# Side-chain preferences of a minibinder against CysA

The target was the bacterial sulfate/thiosulfate import ATP-binding protein CysA.

Target sequence: MMLSLDFAKRLGQVDIVAKFDVDAKAAALYGPSGAGKSSLINMIAGLIKPDRGHIAIRGETVFDSEARINVPAHQRNVGYVFQDGRLFPHMTVRSNLHYGRRMHRLPQDQAAEDRVVALLNLGNLLTRRPGNLSGGERQRVAIGRALLMQPRILLLDEPLASLDSARKAEVLPYFERLRDESGVPLLYVSHSADEIRRMAAVVVRVADGKAFGVEDAAGLIA

Starting binder sequence: SNPALIELHYKIMMALFQNADKSLEEIVKKLKKLAKEAKEEHKGKMITQELYDKIIKILDDALAKAKNYDELWALVDTRMMDQVIEN

Co-folded model of the target and the binder:
Amino acid sequence: MMLSLDFAKRLGQVDIVAKFDVDAKAAALYGPSGAGKSSLINMIAGLIKPDRGHIAIRGETVFDSEARINVPAHQRNVGYVFQDGRLFPHMTVRSNLHYGRRMHRLPQDQAAEDRVVALLNLGNLLTRRPGNLSGGERQRVAIGRALLMQPRILLLDEPLASLDSARKAEVLPYFERLRDESGVPLLYVSHSADEIRRMAAVVVRVADGKAFGVEDAAGLIA
Amino acid sequence: SNPALIELHYKIMMALFQNADKSLEEIVKKLKKLAKEAKEEHKGKMITQELYDKIIKILDDALAKAKNYDELWALVDTRMMDQVIEN
């Protein structure tokens, strides 16, 4: 089981409610801006605590209000890829890639680095700083940073939204390789039905903070 | 190592990632809120009043020194990492 959700949270005037189970290499959340997609993934990541319910990632319970389980965000082992390909601006690409392992005081893993660098074609970028990268290059580095921690799941929050069409076309094949070759299931959050049909097997629609039911992504219509 | 401080540092950096479109003052206000919540969550045991005051000073000094978002980010990350190492 990739992800099992049954939780609720009042955020301002919106009730965020999710109840679904997915088991796929790639699943998607689909809905317009402001529908609550980022709040949902922040609760999965442990950045927002639900008021009640249950969250399990790859069969491991990370939140359960009745059992008083709330795994700290930094211990949930989730990879979070932000909309802008945001990187630590004061570090090189190589330092960005290793940030998570350094933060957890883990030894370097050269074989994992080599695999990530090859998968995402990062070899010529390692000594550069984020200011010297295109948006597409930044996004590939952000994916690599997340992968190097060997996460249980990748959370991709509108990962193409800030890129122009040329950069989207450049980066999207790397997302497909990620899905097919990484061994890490991904949750692809987008308002684009076309991206979701290309990336995911299943989709959950998000409207007014509500996320119920699992649909086949191939039939998703805008 | 202080697990509450490690978690706080992680949340502060995630908030920096998520709030790049805000003014520096608004960002620091959010970071201070995270620090206050961390102290309250552990009833002052893991994040003592003394440590909390240091964290607030780090955030205020970073706001005063930073000329832009990138400098704020670098100052906050570096100085929070120093606190994690020391504690």

All structures and changes in binding described here were computed, and none was tested experimentally.

## 1. E7N

E7N replaced a glutamate in binder helix 1 that lay against target P72 and H74. The predicted effect was positive, and this variant became the working design. N7 kept those contacts and formed hydrogen bonds to target H74 and to the backbone of A73 and H74. The shorter, neutral amide probably fitted well where this target helix begins.

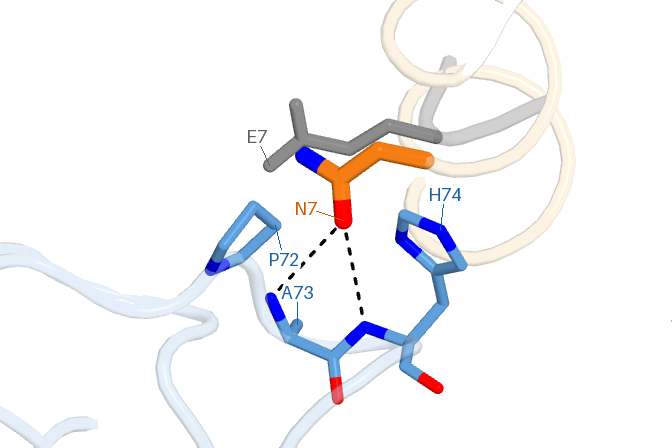
E7N is shown with the old side chain in gray, the new one in orange, and target P72, A73 and H74 in blue. These views use one predicted model apiece and draw its polar contacts as dashes; the text counts only contacts that most of the models share.

## 2. M14S

M14S shortened a helix 1 methionine that rested on target L47 and F82. Its predicted effect was strongly negative, so methionine was retained. Serine reached L47 but not F82, and binder H9 lost a hydrogen bond to target Y99. A small hydroxyl side chain presumably left this hydrophobic patch poorly covered.

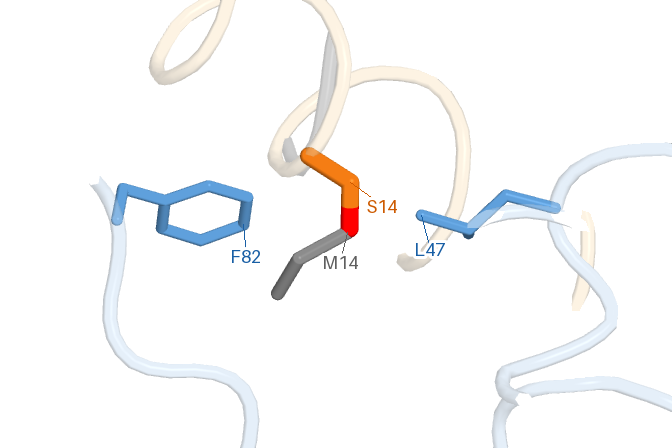
M14S is shown beside target L47 and F82.

## 3. Y10H+D70N

Y10H+D70N altered a helix 1 tyrosine touching target L47, A73, H74 and M103, and a helix 4 aspartate touching target P89. The pair had a strongly negative predicted effect and was discarded. The binder could no longer be placed reliably, leaving its contacts unknown. Replacing the broadly engaged tyrosine with a smaller, more polar ring was a plausible cause, although neither mutation was tested alone.

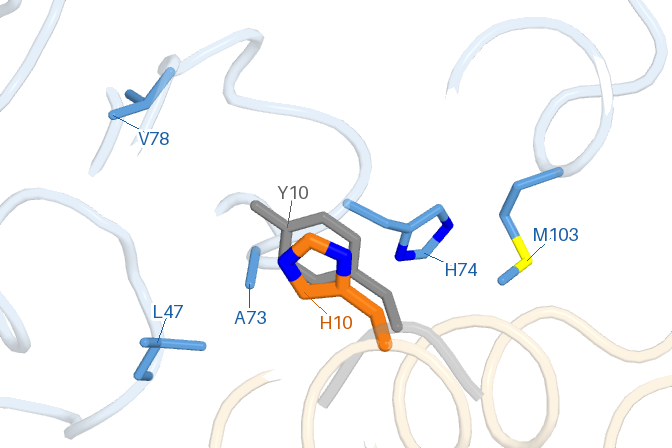
Y10H is shown among target L47, A73, H74, V78 and M103.

## 4. A74E+M81Q

Both sites of A74E+M81Q lay in helix 4, where binder A74 met target H90 and binder M81 met target Y99 and M103. The predicted effect was neutral, and the working design was unchanged. E74 still touched H90, whereas Q81 kept only M103. Other losses included the hydrogen bond from binder H9 to target Y99, suggesting that these interactions were either modest or compensated.

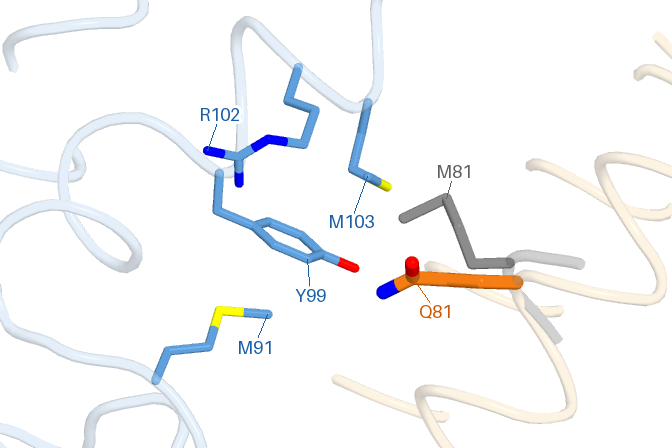
M81Q is shown with target M91, Y99, R102 and M103.

## 5. I6E+Y10Q

I6E+Y10Q changed successive turns of helix 1, where I6 contacted target H74 and Y10 spanned target L47, A73, H74 and M103. A large negative effect was predicted, and neither mutation was kept. No dependable bound arrangement emerged. Flexible polar side chains may have been poor substitutes for the nonpolar surface of isoleucine and tyrosine, but their contributions could not be separated.

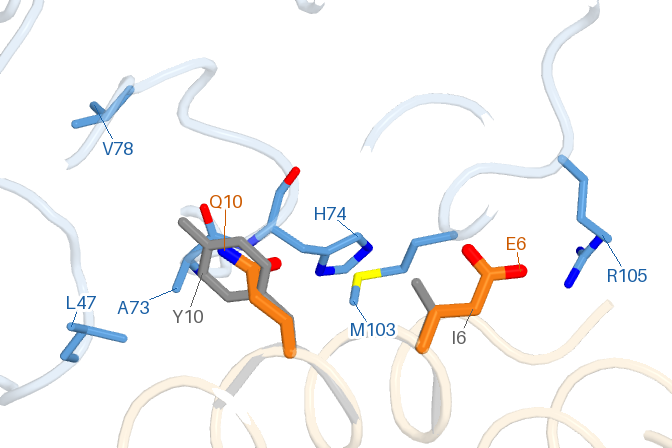
I6E+Y10Q is overlaid on the earlier design's pose, near target L47, A73, H74 and M103.

## 6. F17Y+Q18M

F17Y+Q18M lay farther along helix 1. Binder F17 had nestled against target F82, R86, F88 and R145, while Q18 touched target F82 and hydrogen-bonded to N42 and Y80. The variant was rejected because its predicted effect was strongly negative. Y17 made hydrogen bonds to target D84 and the R86 backbone but lost F88 and R145, and M18 only grazed the target. Binder M13 also lost target F88. The new polar bonds apparently did not make up for the disturbed packing.

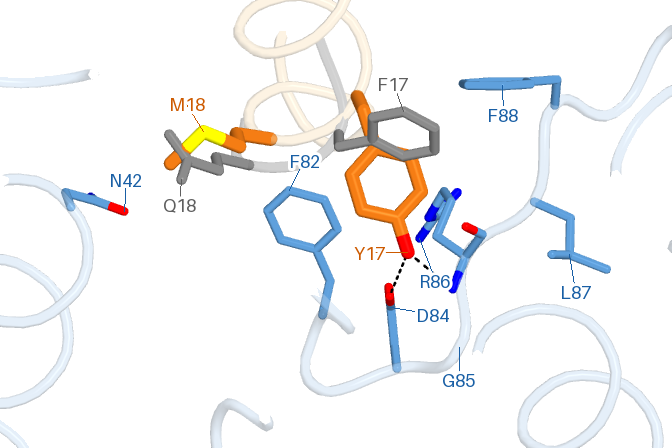
F17Y+Q18M is shown with target N42, F82, D84, R86 and F88.

## 7. K11N+Y69Q

K11N+Y69Q replaced a helix 1 lysine lying on target L47 and a helix 4 tyrosine that just reached target R86. The predicted effect was strongly negative, and the pair was dropped. N11 brushed target L47 and A73, and Q69 remained marginal at R86. Binder H9 and Q18 lost their hydrogen bonds to target Y99 and Y80, respectively. These modest changes did not readily explain so large an effect.

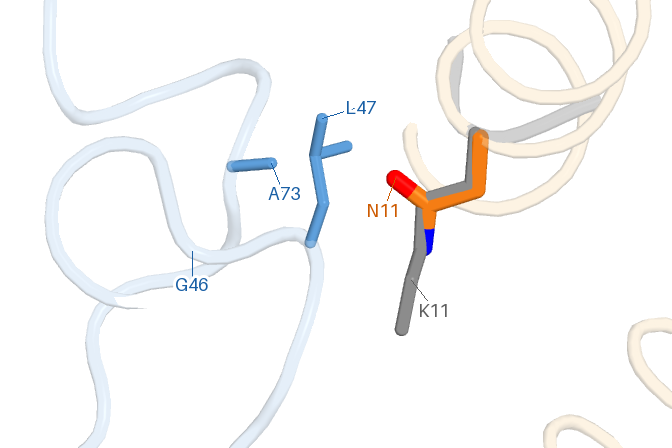
K11N is shown near target G46, L47 and A73.

## 8. E41G+A74I

E41G+A74I combined a helix 2 site in faint contact with target N70 and the helix 4 alanine beside target H90. Together they had a negative predicted effect and were not carried forward. G41 made no lasting target contact, while I74 touched both target P89 and H90. Glycine may have destabilized its helix, or the branched isoleucine may have fitted awkwardly; the contacts did not settle the matter.

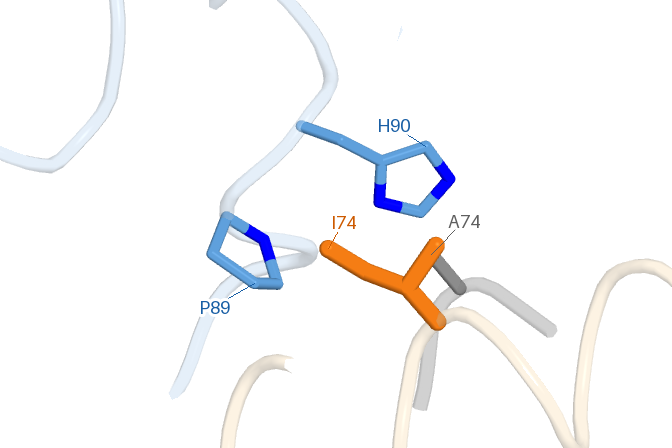
A74I is shown beside target P89 and H90.

## 9. Y10F+F17Y

Y10F+F17Y removed a hydroxyl from the binder ring facing target L47, A73, H74 and M103, and added one to the ring facing target F82, R86, F88 and R145. The predicted effect was strongly negative, so both original rings stayed. F10 lost M103, and binder Q18 lost its hydrogen bond to target Y80. Y17 kept most of its packing and hydrogen-bonded to R145 and the R86 backbone. Both variants containing F17Y had thus fared poorly despite new hydrogen bonds, suggesting, without isolating the mutation, that this site preferred an unsubstituted ring.

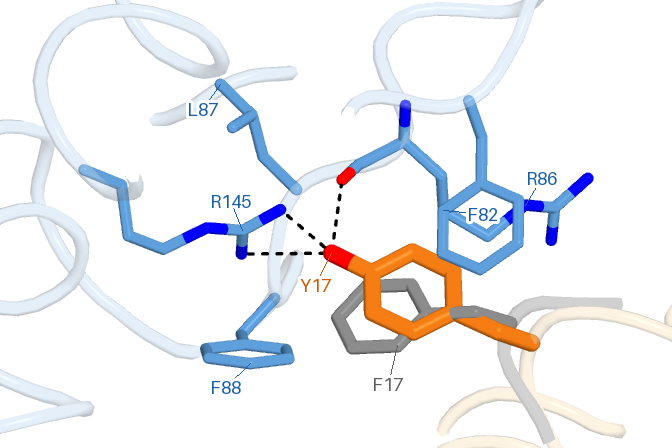
F17Y is shown among target F82, R86, L87, F88 and R145.

## 10. I6H+N7Y

I6H+N7Y introduced rings in place of the isoleucine touching target H74 and the asparagine that touched target P72 and hydrogen-bonded to A73 and H74. With a strongly negative predicted effect, the variant was set aside. Its position on the target was too uncertain to assign contacts. The bulkier residues may have crowded a site that had accommodated a small amide close to the backbone.

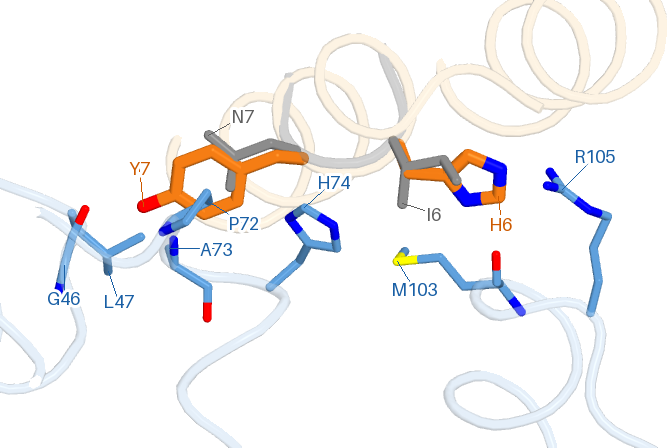
I6H+N7Y is overlaid on the earlier design's pose, near target P72, A73, H74 and M103.

## 11. N7E+M14H

N7E+M14H restored glutamate at the position facing target P72, A73 and H74, and replaced the methionine on target L47 and F82. The predicted effect was negative, and the working design stood. Here E7 preserved the hydrogen bonds of N7, so those bonds alone probably did not explain the earlier advantage of asparagine. H14 touched target L47, Y80 and F82, while binder K11 lost L47. The cost may have come from charge at position 7, polarity at position 14, or both.

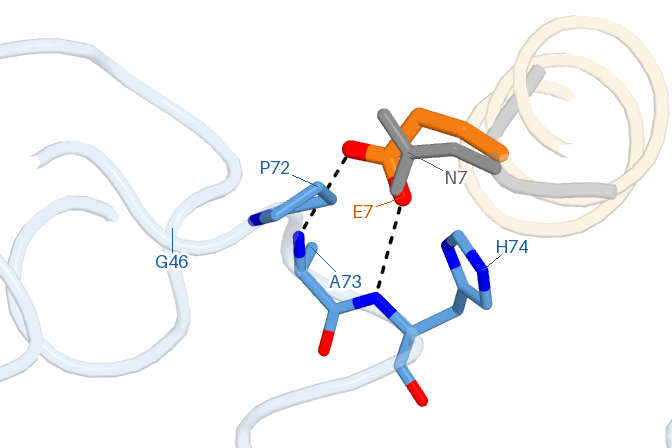
N7E is shown with target G46, P72, A73 and H74.

## 12. V84M

V84M lengthened a helix 4 residue that only skimmed target R105. Its predicted effect was neutral, and valine was retained. M84 reached target M103 and formed a hydrogen bond to R105 through its backbone, but binder K11 and W73 lost target L47 and L87, respectively. Gains at this edge may have been offset by the losses elsewhere.

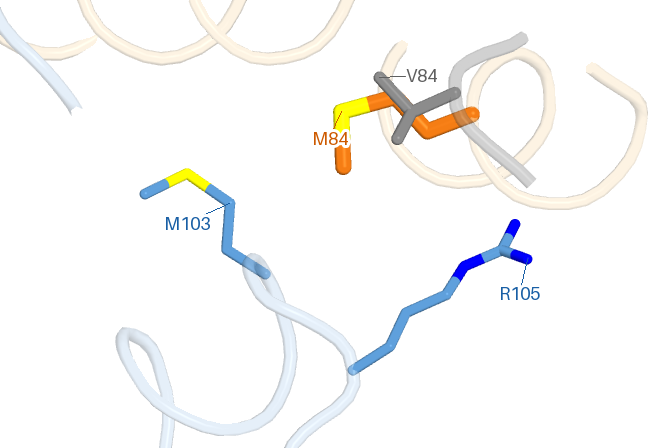
V84M is shown beside target M103 and R105.

## 13. D70Y+W73T

In helix 4, D70Y+W73T replaced the aspartate on target P89 and a tryptophan covering the target loop from R86 to P89. The predicted effect was neutral, and the pair was not adopted. Y70 and T73 each touched only P89, while the backbone of binder F17 gained a hydrogen bond to target R86. The broad coverage of tryptophan therefore seemed dispensable, although Y70 could have compensated.

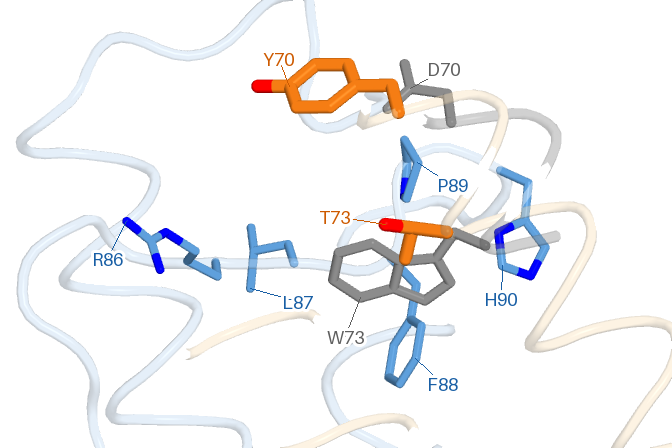
D70Y+W73T is shown along target R86, L87, F88, P89 and H90.

## 14. H9N+D77S

H9N+D77S changed residues in helices 1 and 4 that both hydrogen-bonded to target Y99. D77 also lay against that ring and formed a salt bridge with target R102. A positive effect was predicted, and both mutations joined E7N in the working design. N9 kept the Y99 bond and reached target M103, while S77 exchanged its former partners for contact with target F88 and a hydrogen bond to H90. Binder M13 gained target Y99, and binder M81 gained target R102. The smaller polar residues may have allowed closer packing that outweighed the lost salt bridge.

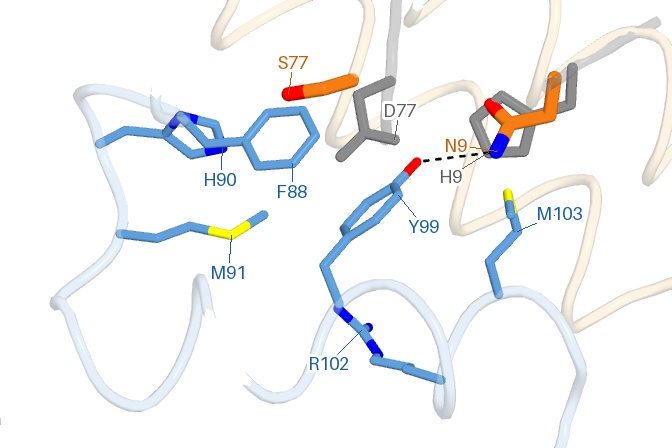
H9N+D77S is shown with target F88, H90, Y99, R102 and M103.

## 15. N9V+M13V

N9V+M13V placed valines in helix 1, where N9 engaged target Y99 and M103 and M13 lay on target F88 and Y99. The predicted effect proved neutral, leaving the working design as it was. V9 kept M103 but gave up the hydrogen bond to Y99, and V13 still reached both aromatic rings. Compact nonpolar residues appeared adequate at these positions.

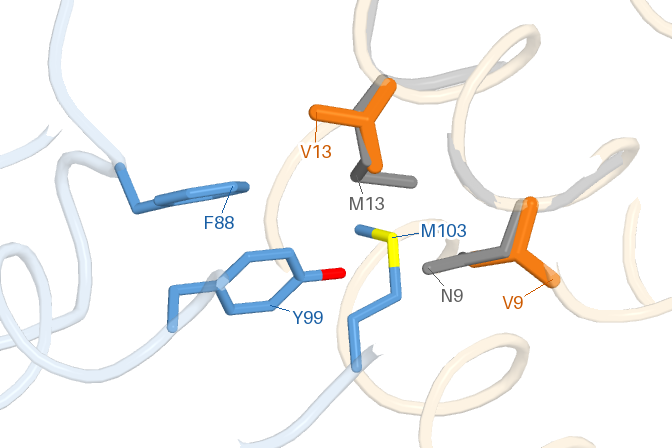
N9V+M13V is shown beside target F88, Y99 and M103.

## 16. Q18L+W73V

Q18L+W73V replaced the helix 1 glutamine that hydrogen-bonded to target N42 and touched F82, along with the helix 4 tryptophan spanning target R86 to P89. The predicted effect was positive, and the working design took both mutations. L18 lost the N42 bond but lay against target Y80 and F82, while V73 kept only P89. Binder I6, M14 and A20 gained target M103, Y80 and R86, respectively, although binder Y10 lost target L47. Leucine plausibly suited the aromatic patch, and removing the tryptophan may have let the binder settle differently, but neither could be credited alone.

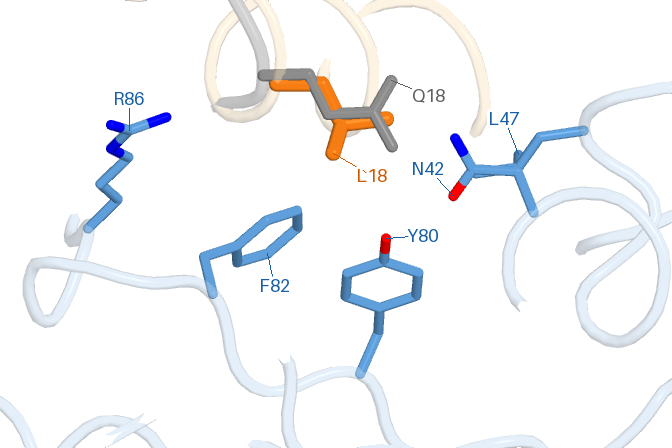
Q18L is shown among target N42, L47, Y80, F82 and R86.

## 17. I6V

I6V trimmed the helix 1 isoleucine that now touched target H74 and M103. The mutation was neutral in its predicted effect and was not retained. Valine preserved both contacts, and binder I85 gained target R102. The extra carbon of isoleucine seemed to contribute little.

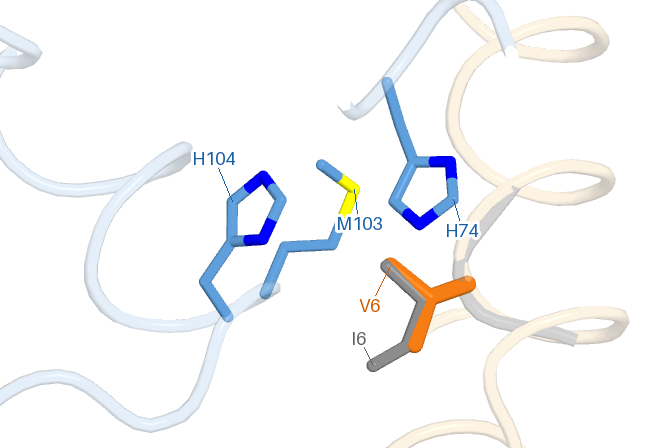
I6V is shown with target H74, M103 and H104.

## The resulting design and the preferences of CysA

The highest-ranked design was variant 16, carrying E7N+H9N+Q18L+W73V+D77S. Relative to the starting binder, the combined predicted effect was strongly positive, and the interface was modelled with confidence.

Final binder sequence: SNPALINLNYKIMMALFLNADKSLEEIVKKLKKLAKEAKEEHKGKMITQELYDKIIKILDDALAKAKNYDELVALVSTRMMDQVIEN

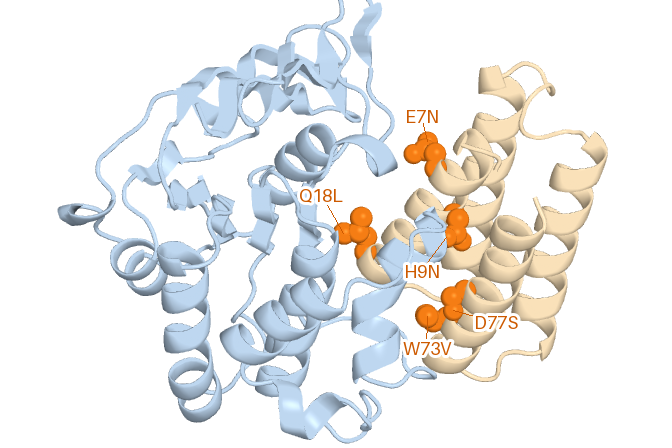
The final complex is shown with the target in pale blue, the binder in pale orange, and side chains that differ from the start as orange spheres.

The predictions favored a largely hydrophobic face on binder helix 1. Y10 lay against target A73, H74 and M103, M14 covered target L47, Y80 and F82, and F17 met target F82 and the loop from R86 to F88. L18 extended this face over target Y80 and F82. Small, neutral polar residues were favored around it: N7 at the backbone of target A73 and H74 and, as a pair, N9 at target Y99 and S77 at target H90. Binder positions 6, 9 and 13 accepted valine, and helix 4 tolerated several changes, with no need for a large ring at position 73.

The clearest single mutation to avoid was serine at binder position 14. On the less direct evidence of paired mutations, the predictions also disfavored histidine or glutamine at 10, tyrosine at 17, and bulky rings at 6 and 7, as well as K11N+Y69Q and E41G+A74I. Overall, they favored preserving the nonpolar packing of helix 1 and flanking it with compact hydrogen-bonding side chains.